User: The target is an SRPBCC domain-containing protein from Alphaproteobacteria.

Target sequence: MDTIDVRATTFVRASRDKVWDALTNPETLQAFHPAGMQIAALPEGGHELQSPADGATFIREPMISSEEGKKIELGFEPKWAKQPYDQSKVSFEITEEENACKVALTQSNCAAFGIGDNWDRFLSSMKSYLETGSGLYIPPGGKG

Starting binder: GLQFLFMNRGALFFLEVEDDGKTAKVVIVAGNKPLQELDAEVDKADDNGHIEVTFEARDGSRNRITIIIKDPKSVDIDVERLPQ

Predicted structure:
């Protein structure tokens, strides 16, 4: 099965530190992540998405590497994934500009059929949260 | 088989079409409801990238997932509740 690399980019009117917090802090991630999941830190770094009802793990995103405030690379491991999806990685790179931060995402080893516009939704929700205080998705019982 | 991870109407779905092309596994997480792992039937899987899968959720509702694969980066996915 062929895989592709996915790329997405957004520009956010927020400081580098605020963007870094949004990408790395489970509490901030949970506030805007459009999947509406509970997000918990992993002991080795990174985080995982869990069912809010029972804590069952859905996707693990362990940290592979990071350069604080600039770049983070995470695994992308859906619990039920089989090859090639179980080998996927996602990275975010932050570049400060005059009035904004550019946030560039890449995902490697992605199964083209399964990811669609998920990352576009993620980045748009993060941008909305950092610029307005609310993400683009607020799940039942969740807070924006 | 083919695997899909997508969000639809406030729920997160994992879908795998099994190797037999006739059955599928659907995993759903939505709101405060427990995670559901469900068996499903493949009603359609044609050479044009059109896939239809039917499953019964734990609340008894019957649902259809429709997937249209236009190209590697263009996948339309919809979930609809079927009439009783």
């Amino acid at each position: 099965m062929d895989t592709i690399d996915v790329r997405a980019t957004t520009f956010v009117r927020a400081s580098r530190d605020k963007v870094w917090d949004a990408l790395t802090n489970p509490e901030t991630l949970q506030a805007f992540h459009p999947a509406g999941m509970q997000i918990a830190a992993l002991p080795e770094g990174g985080h995982e998405l869990q069912s809010p009802a029972d804590g069952a793990t859905f996707i693990r995103e362990p940290m592979i590497s990071s350069e604080e405030g600039k770049k983070i690379e995470l695994g992308f491991e859906p619990k039920w994934a089989k090859q090639p999806y179980d080998q996927s990685k996602v990275s975010f790179e932050i570049t400060e500009e005059e009035n904004a931060c550019k946030v560039a995402l890449t995902q490697s080893n992605c199964a083209a059929f399964g990811i669609g516009d998920n990352w576009d939704r993620f980045l748009s929700s993060m941008k909305s949260y950092l610029e307005t205080g609310s993400g683009l998705y607020i799940p039942p019982g969740g807070k924006g | 088989g083919l695997q899909f991870l997508f969000m639809n109407r406030g729920a997160l779905f994992f879908l795998e079409v099994e190797d037999d092309g006739k059955t599928a596994k659907v995993v759903i997480v939505a709101g405060n409801k427990p995670l559901q792992e469900l068996d499903a039937e493949v009603d359609k899987a044609d050479d044009n990238g059109h896939i239809e899968v039917t499953f019964e959720a734990r609340d008894g509702s019957r649902n259809r997932i429709t997937i249209i694969i236009k190209d590697p980066k263009s996948v339309d996915i919809d979930v609809e509740r079927l009439p009783q």

Reply: All the structures and outcomes here are computed, and none has been tested experimentally.

User: How would you describe the impact of F13M with L35R on binding?

Reply: Negative, most likely. Binder F13, on the second strand, only grazes target F58, and methionine makes no steady contact. Loop residue L35 rests against target W80, whereas arginine just brushes A56 and F58. Binder L5 also trades F58 and I59 for W80. Losing leucine's nonpolar contact may matter, but the two mutations cannot be separated.

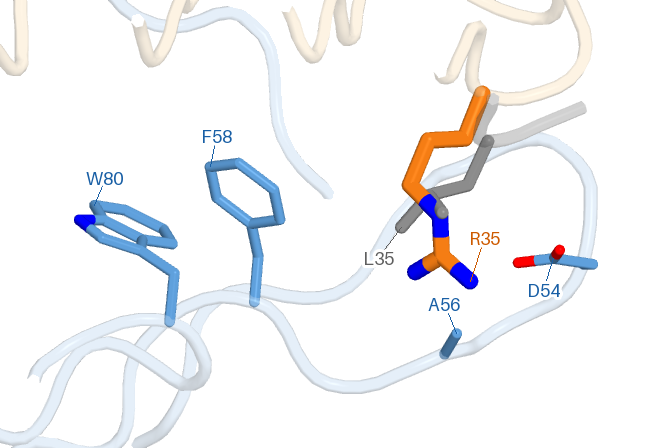
L35R near target D54, A56, F58 and W80, with the old side chain gray, the new one orange and target residues blue. Each close-up shows one of several predicted models, with close polar atoms joined by dashes; the discussion ignores those that don't recur across predictions.

User: How does the L5E, E16D mutant compare with the working design?

Reply: It is predicted to bind more weakly. Binder L5, on the first strand, nestles against target F58, I59 and F76. Glutamate keeps only F76 of these, though its backbone adds a hydrogen bond to G114. Binder D16 retains the salt bridge to target K82 but loses the packing. A charge among hydrophobic side chains is the likelier cost.

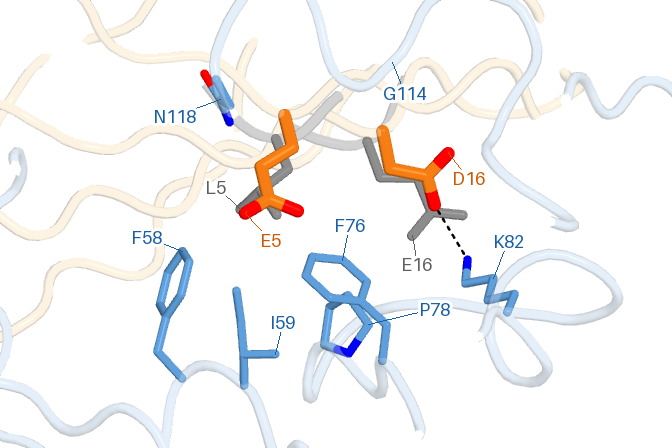
L5E and E16D with target F58, I59, F76 and K82.

User: Does E16K with N32S outperform the working design?

Reply: No, they are predicted to perform alike. Lysine at binder position 16 replaces the salt bridge with a like charge near target K82, and loop position 32 stays in faint contact with target A53. The salt bridge seems to contribute little. The working design is unchanged.

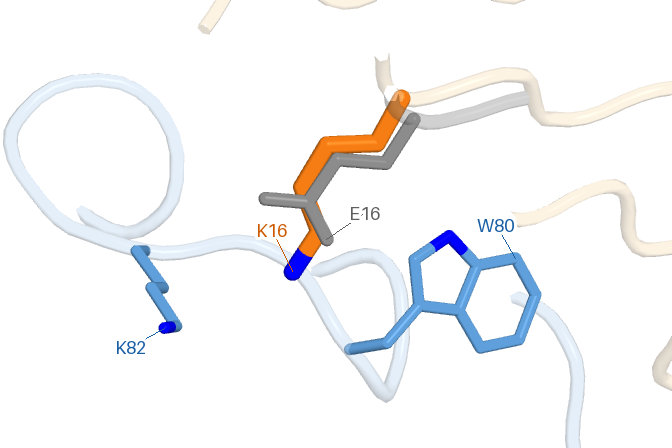
E16K beside target W80 and K82.

User: Could I69M with K73R boost affinity?

Reply: No, predicted binding stays level, and neither is kept. Methionine on the binder's sixth strand lies against target F113 as isoleucine does. At loop position 73, arginine exchanges packing on target I4 for a hydrogen bond to the D5 backbone. Both substitutions preserve the side chain's character, which may explain the tolerance.

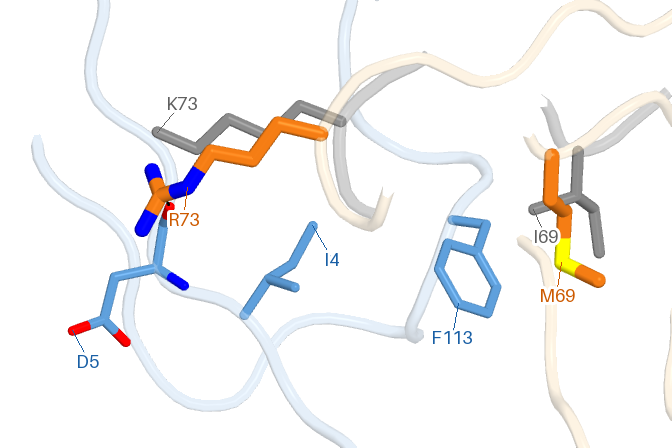
K73R and I69M with target I4, D5 and F113.

User: What impact do L5N and M7F have on binding?

Reply: A negative one, most likely. Binder N5 makes backbone hydrogen bonds to target G114 and N118 but abandons F58, I59 and F76. On the same strand, F7 keeps target P34 and N118, loses A35 and reaches R121. Backbone bonds apparently cannot replace leucine's packing, although M7F may share the blame.

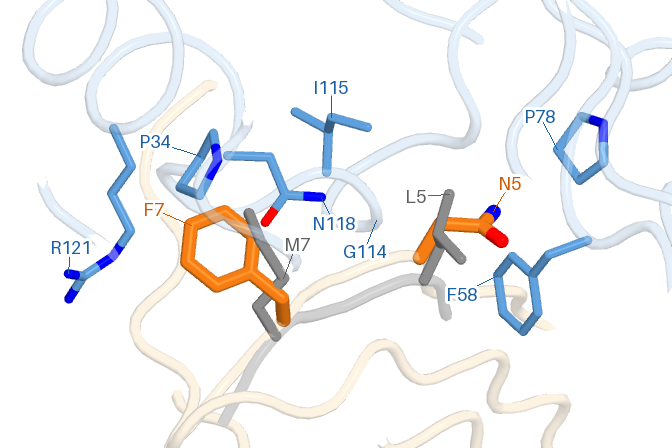
L5N and M7F among target P34, F58, G114, N118 and R121.

User: Describe how the L5D, L12F mutant binds.

Reply: More weakly than the working design, by prediction. Aspartate, short and charged, loses all three hydrophobic partners of binder L5. On the second strand, L12 touches target A35, M37 and F58, while F12 here touches only F58. With both sites disturbed, the effect of either alone is unclear.

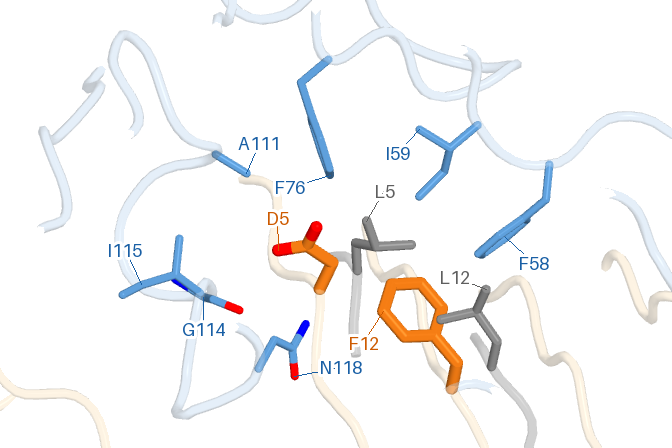
L5D and L12F near target F58, I59, F76 and N118.

User: Does F14M with P34E outperform the working design?

Reply: No, it is predicted to underperform. Binder F14, on the second strand, covers target W80 and A81, and methionine holds only W80. Loop position 34 skims target A53 and D54 either way. A flat ring may fit this surface better, or the new glutamate may be unwelcome near D54.

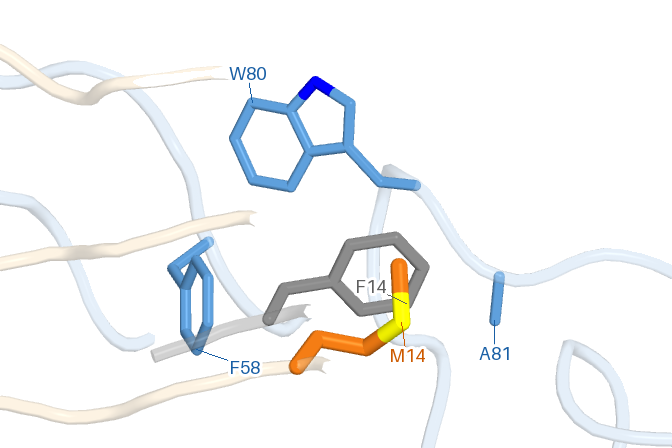
F14M beside target F58, W80 and A81.

User: Could F4H with V75R strengthen binding?

Reply: No, they likely reduce it. Binder F4, on the first strand, sits against target F113 and G114, and V75, on the seventh, also meets F113. Histidine and arginine make only glancing contact. The target's F113 ring seems to prefer nonpolar neighbors.

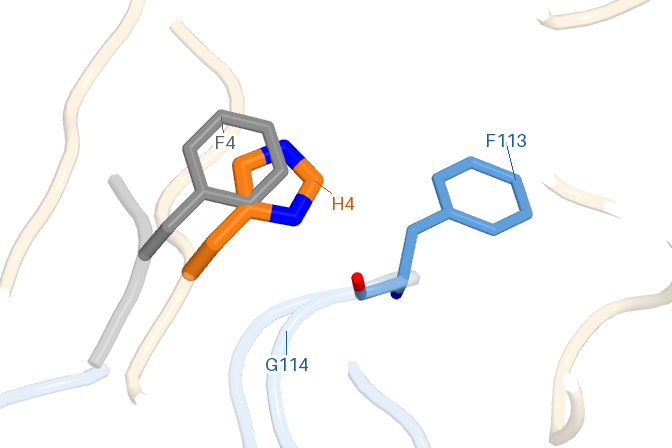
F4H next to target F113 and G114.

User: How would you describe the impact of F6T with N32W?

Reply: Negative for binding, most likely. Tryptophan at binder position 32 gains packing on target P52, P140 and G141, while first-strand position 6 has little target contact before or after. Binder L5 slips off target I59. These contacts do not clearly explain the decline, but they show that added contact is no guarantee.

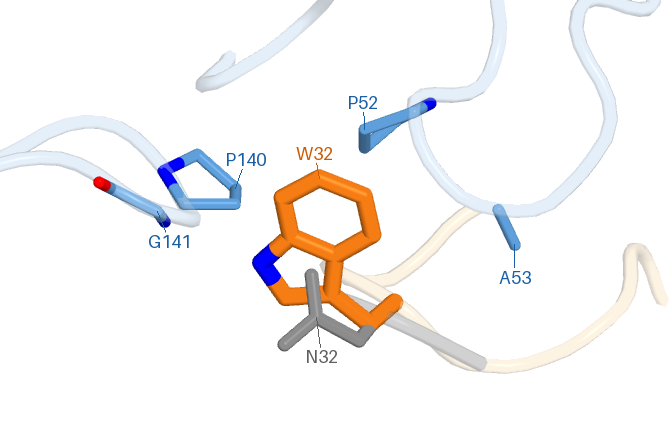
N32W among target P52, A53, P140 and G141.

User: How does the L35R, K73Y mutant compare?

Reply: It is expected to bind more weakly than the working design. Binder Y73 rests on target I4 as lysine does, but R35 again leaves W80, only brushing D54 and A56. Two declines with different partner mutations suggest that leucine suits position 35 better.

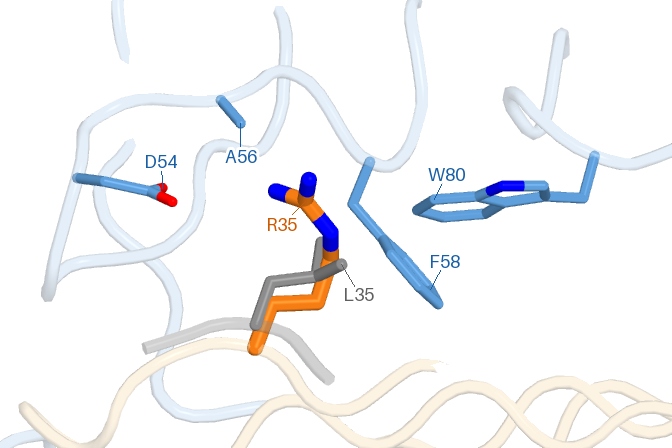
L35R with target D54, A56, F58 and W80.

User: Does G21E with K33A outperform the working design?

Reply: Yes, it is predicted to, and it becomes the working design. Both are binder loop positions. Residue 21 has no lasting target contact, and residue 33 grazes target S51 and A53 before and after. The contacts explain neither the gain nor which mutation provides it.

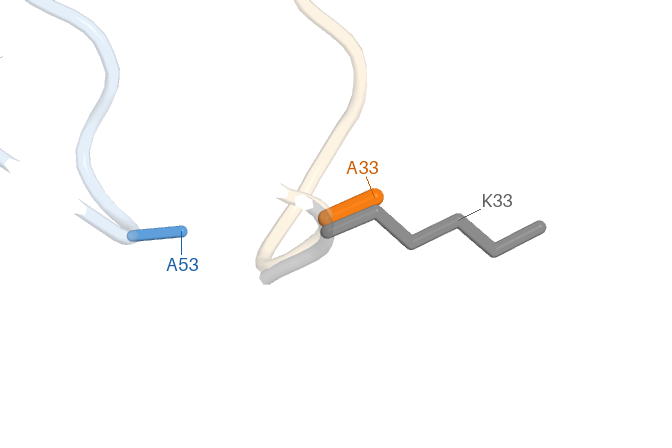
K33A near target A53.

User: Could L5K with I69V boost affinity?

Reply: No, they likely reduce it sharply. In the working design, binder L5 touches target F58, I59, F76 and I115, and I69 touches F113. The mutant has no reliably predicted placement, so its contacts are unknown. Given the other polar residues tried at position 5, a charge in that hydrophobic cluster is the main suspect.

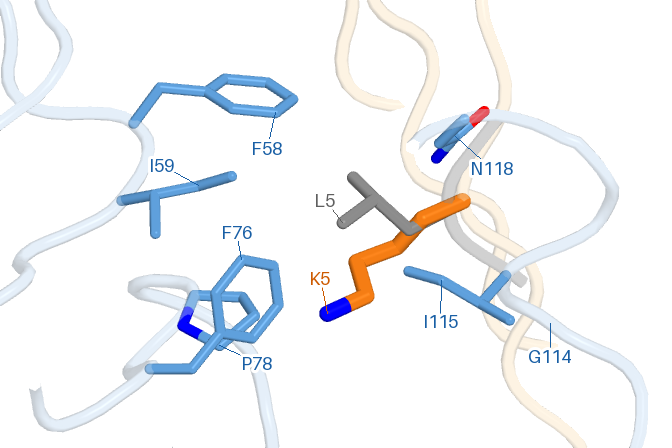
L5K, overlaid on the earlier design's pose, near target F58, I59, F76 and I115.

User: What impact do G10N and E37H have on binding?

Reply: A negative one, most likely. Binder loop residue G10 lightly touches target A35, I138 and P140, and asparagine holds none of them. On the fourth strand, E37 both packs against and hydrogen-bonds to target W80, while histidine only packs. Binder V27 also loses target F58. The missing bond or an altered loop could be responsible.

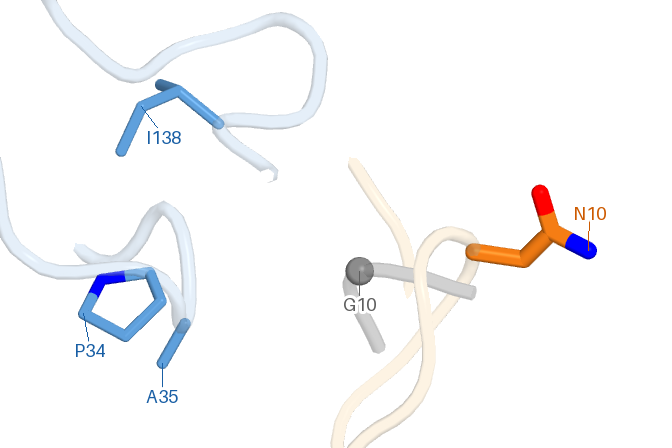
G10N near target P34, A35 and I138.

User: Describe how the L12F, N63H mutant binds.

Reply: It is predicted to bind more tightly, and it becomes the working design. Binder L12 now touches only target M37 and F58, and phenylalanine adds H33, A35 and I59. Binder F14 gains F58 too. Position 63, on the sixth strand, stays clear of the target, so fuller packing by the ring is the plausible cause, though it is not isolated. L12F makes fewer contacts alongside L5D, so it may depend on keeping L5.

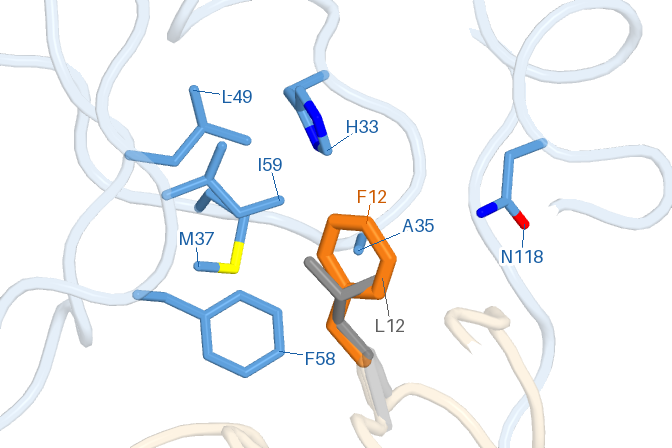
L12F among target H33, A35, M37, F58 and I59.

User: Does G10Y with E37F outperform the working design?

Reply: No, it is predicted to fall far short. Binder G10 now forms a backbone hydrogen bond with target P139, which tyrosine loses. Binder F37 still lies against target W80 but cannot hydrogen-bond as glutamate does, and binder M7, F12 and V27 each lose a contact. Glycine's backbone freedom and glutamate's bond may both matter, but these positions only ever change together.

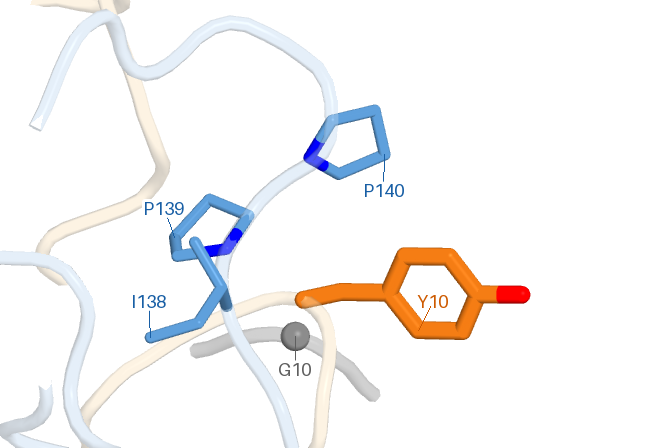
G10Y beside target I138, P139 and P140.

User: Could F12L with L35K boost affinity?

Reply: No, a large drop is predicted. Back at binder position 12, leucine merely grazes target I59 in place of the ring's broad contact. Binder K35 reaches target F58 but gives up A56, W80 and a backbone hydrogen bond to D54. Both losses fit the earlier mutants and probably contribute.

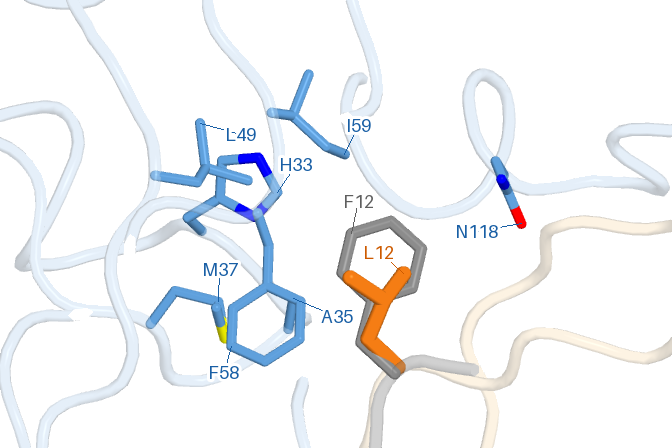
F12L with target H33, A35, M37, F58 and I59.

User: Which design is best overall?

Reply: The one adding G21E, K33A, L12F and N63H to the start. It is predicted to bind far better than the starting binder, with a confidently modelled interface.

Final sequence: GLQFLFMNRGAFFFLEVEDDEKTAKVVIVAGNAPLQELDAEVDKADDNGHIEVTFEARDGSRHRITIIIKDPKSVDIDVERLPQ

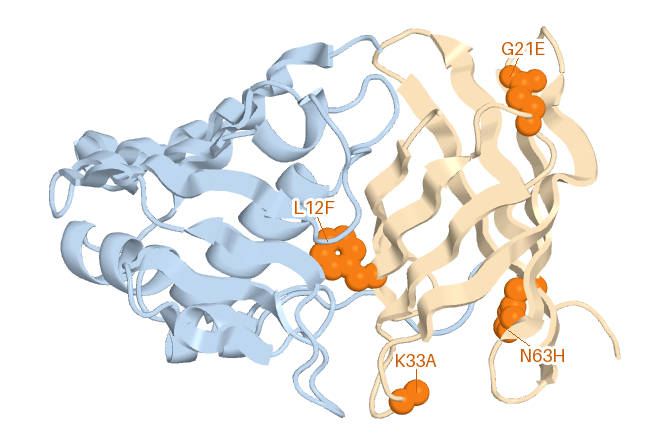
The final complex, with the target pale blue, the binder pale orange and side chains that differ from the start as orange spheres.

User: What does this target want from a binder?

Reply: The predictions favor hydrophobic strands laid against its aromatic residues, though every mutation comes paired, so single-position preferences are inferences. At the center, binder L5 meets target F58, I59 and F76 while its backbone bonds to G114 and N118. F12 fills the space by target H33, A35, M37, F58 and I59, flanked by binder M7, V27 and V29.

Around target W80, the predictions favor an aromatic ring at binder position 14, leucine at 35 and a hydrogen-bonding glutamate at 37. Target F113 suits nonpolar residues at binder positions 4, 69 and 75, and glycine at 10 lets the backbone meet target P139. The salt bridge from binder E16 looks dispensable.

The changes to avoid are polar or charged residues at binder position 5, positive charges at 35, polar replacements facing target F113, and replacing G10 and E37 together.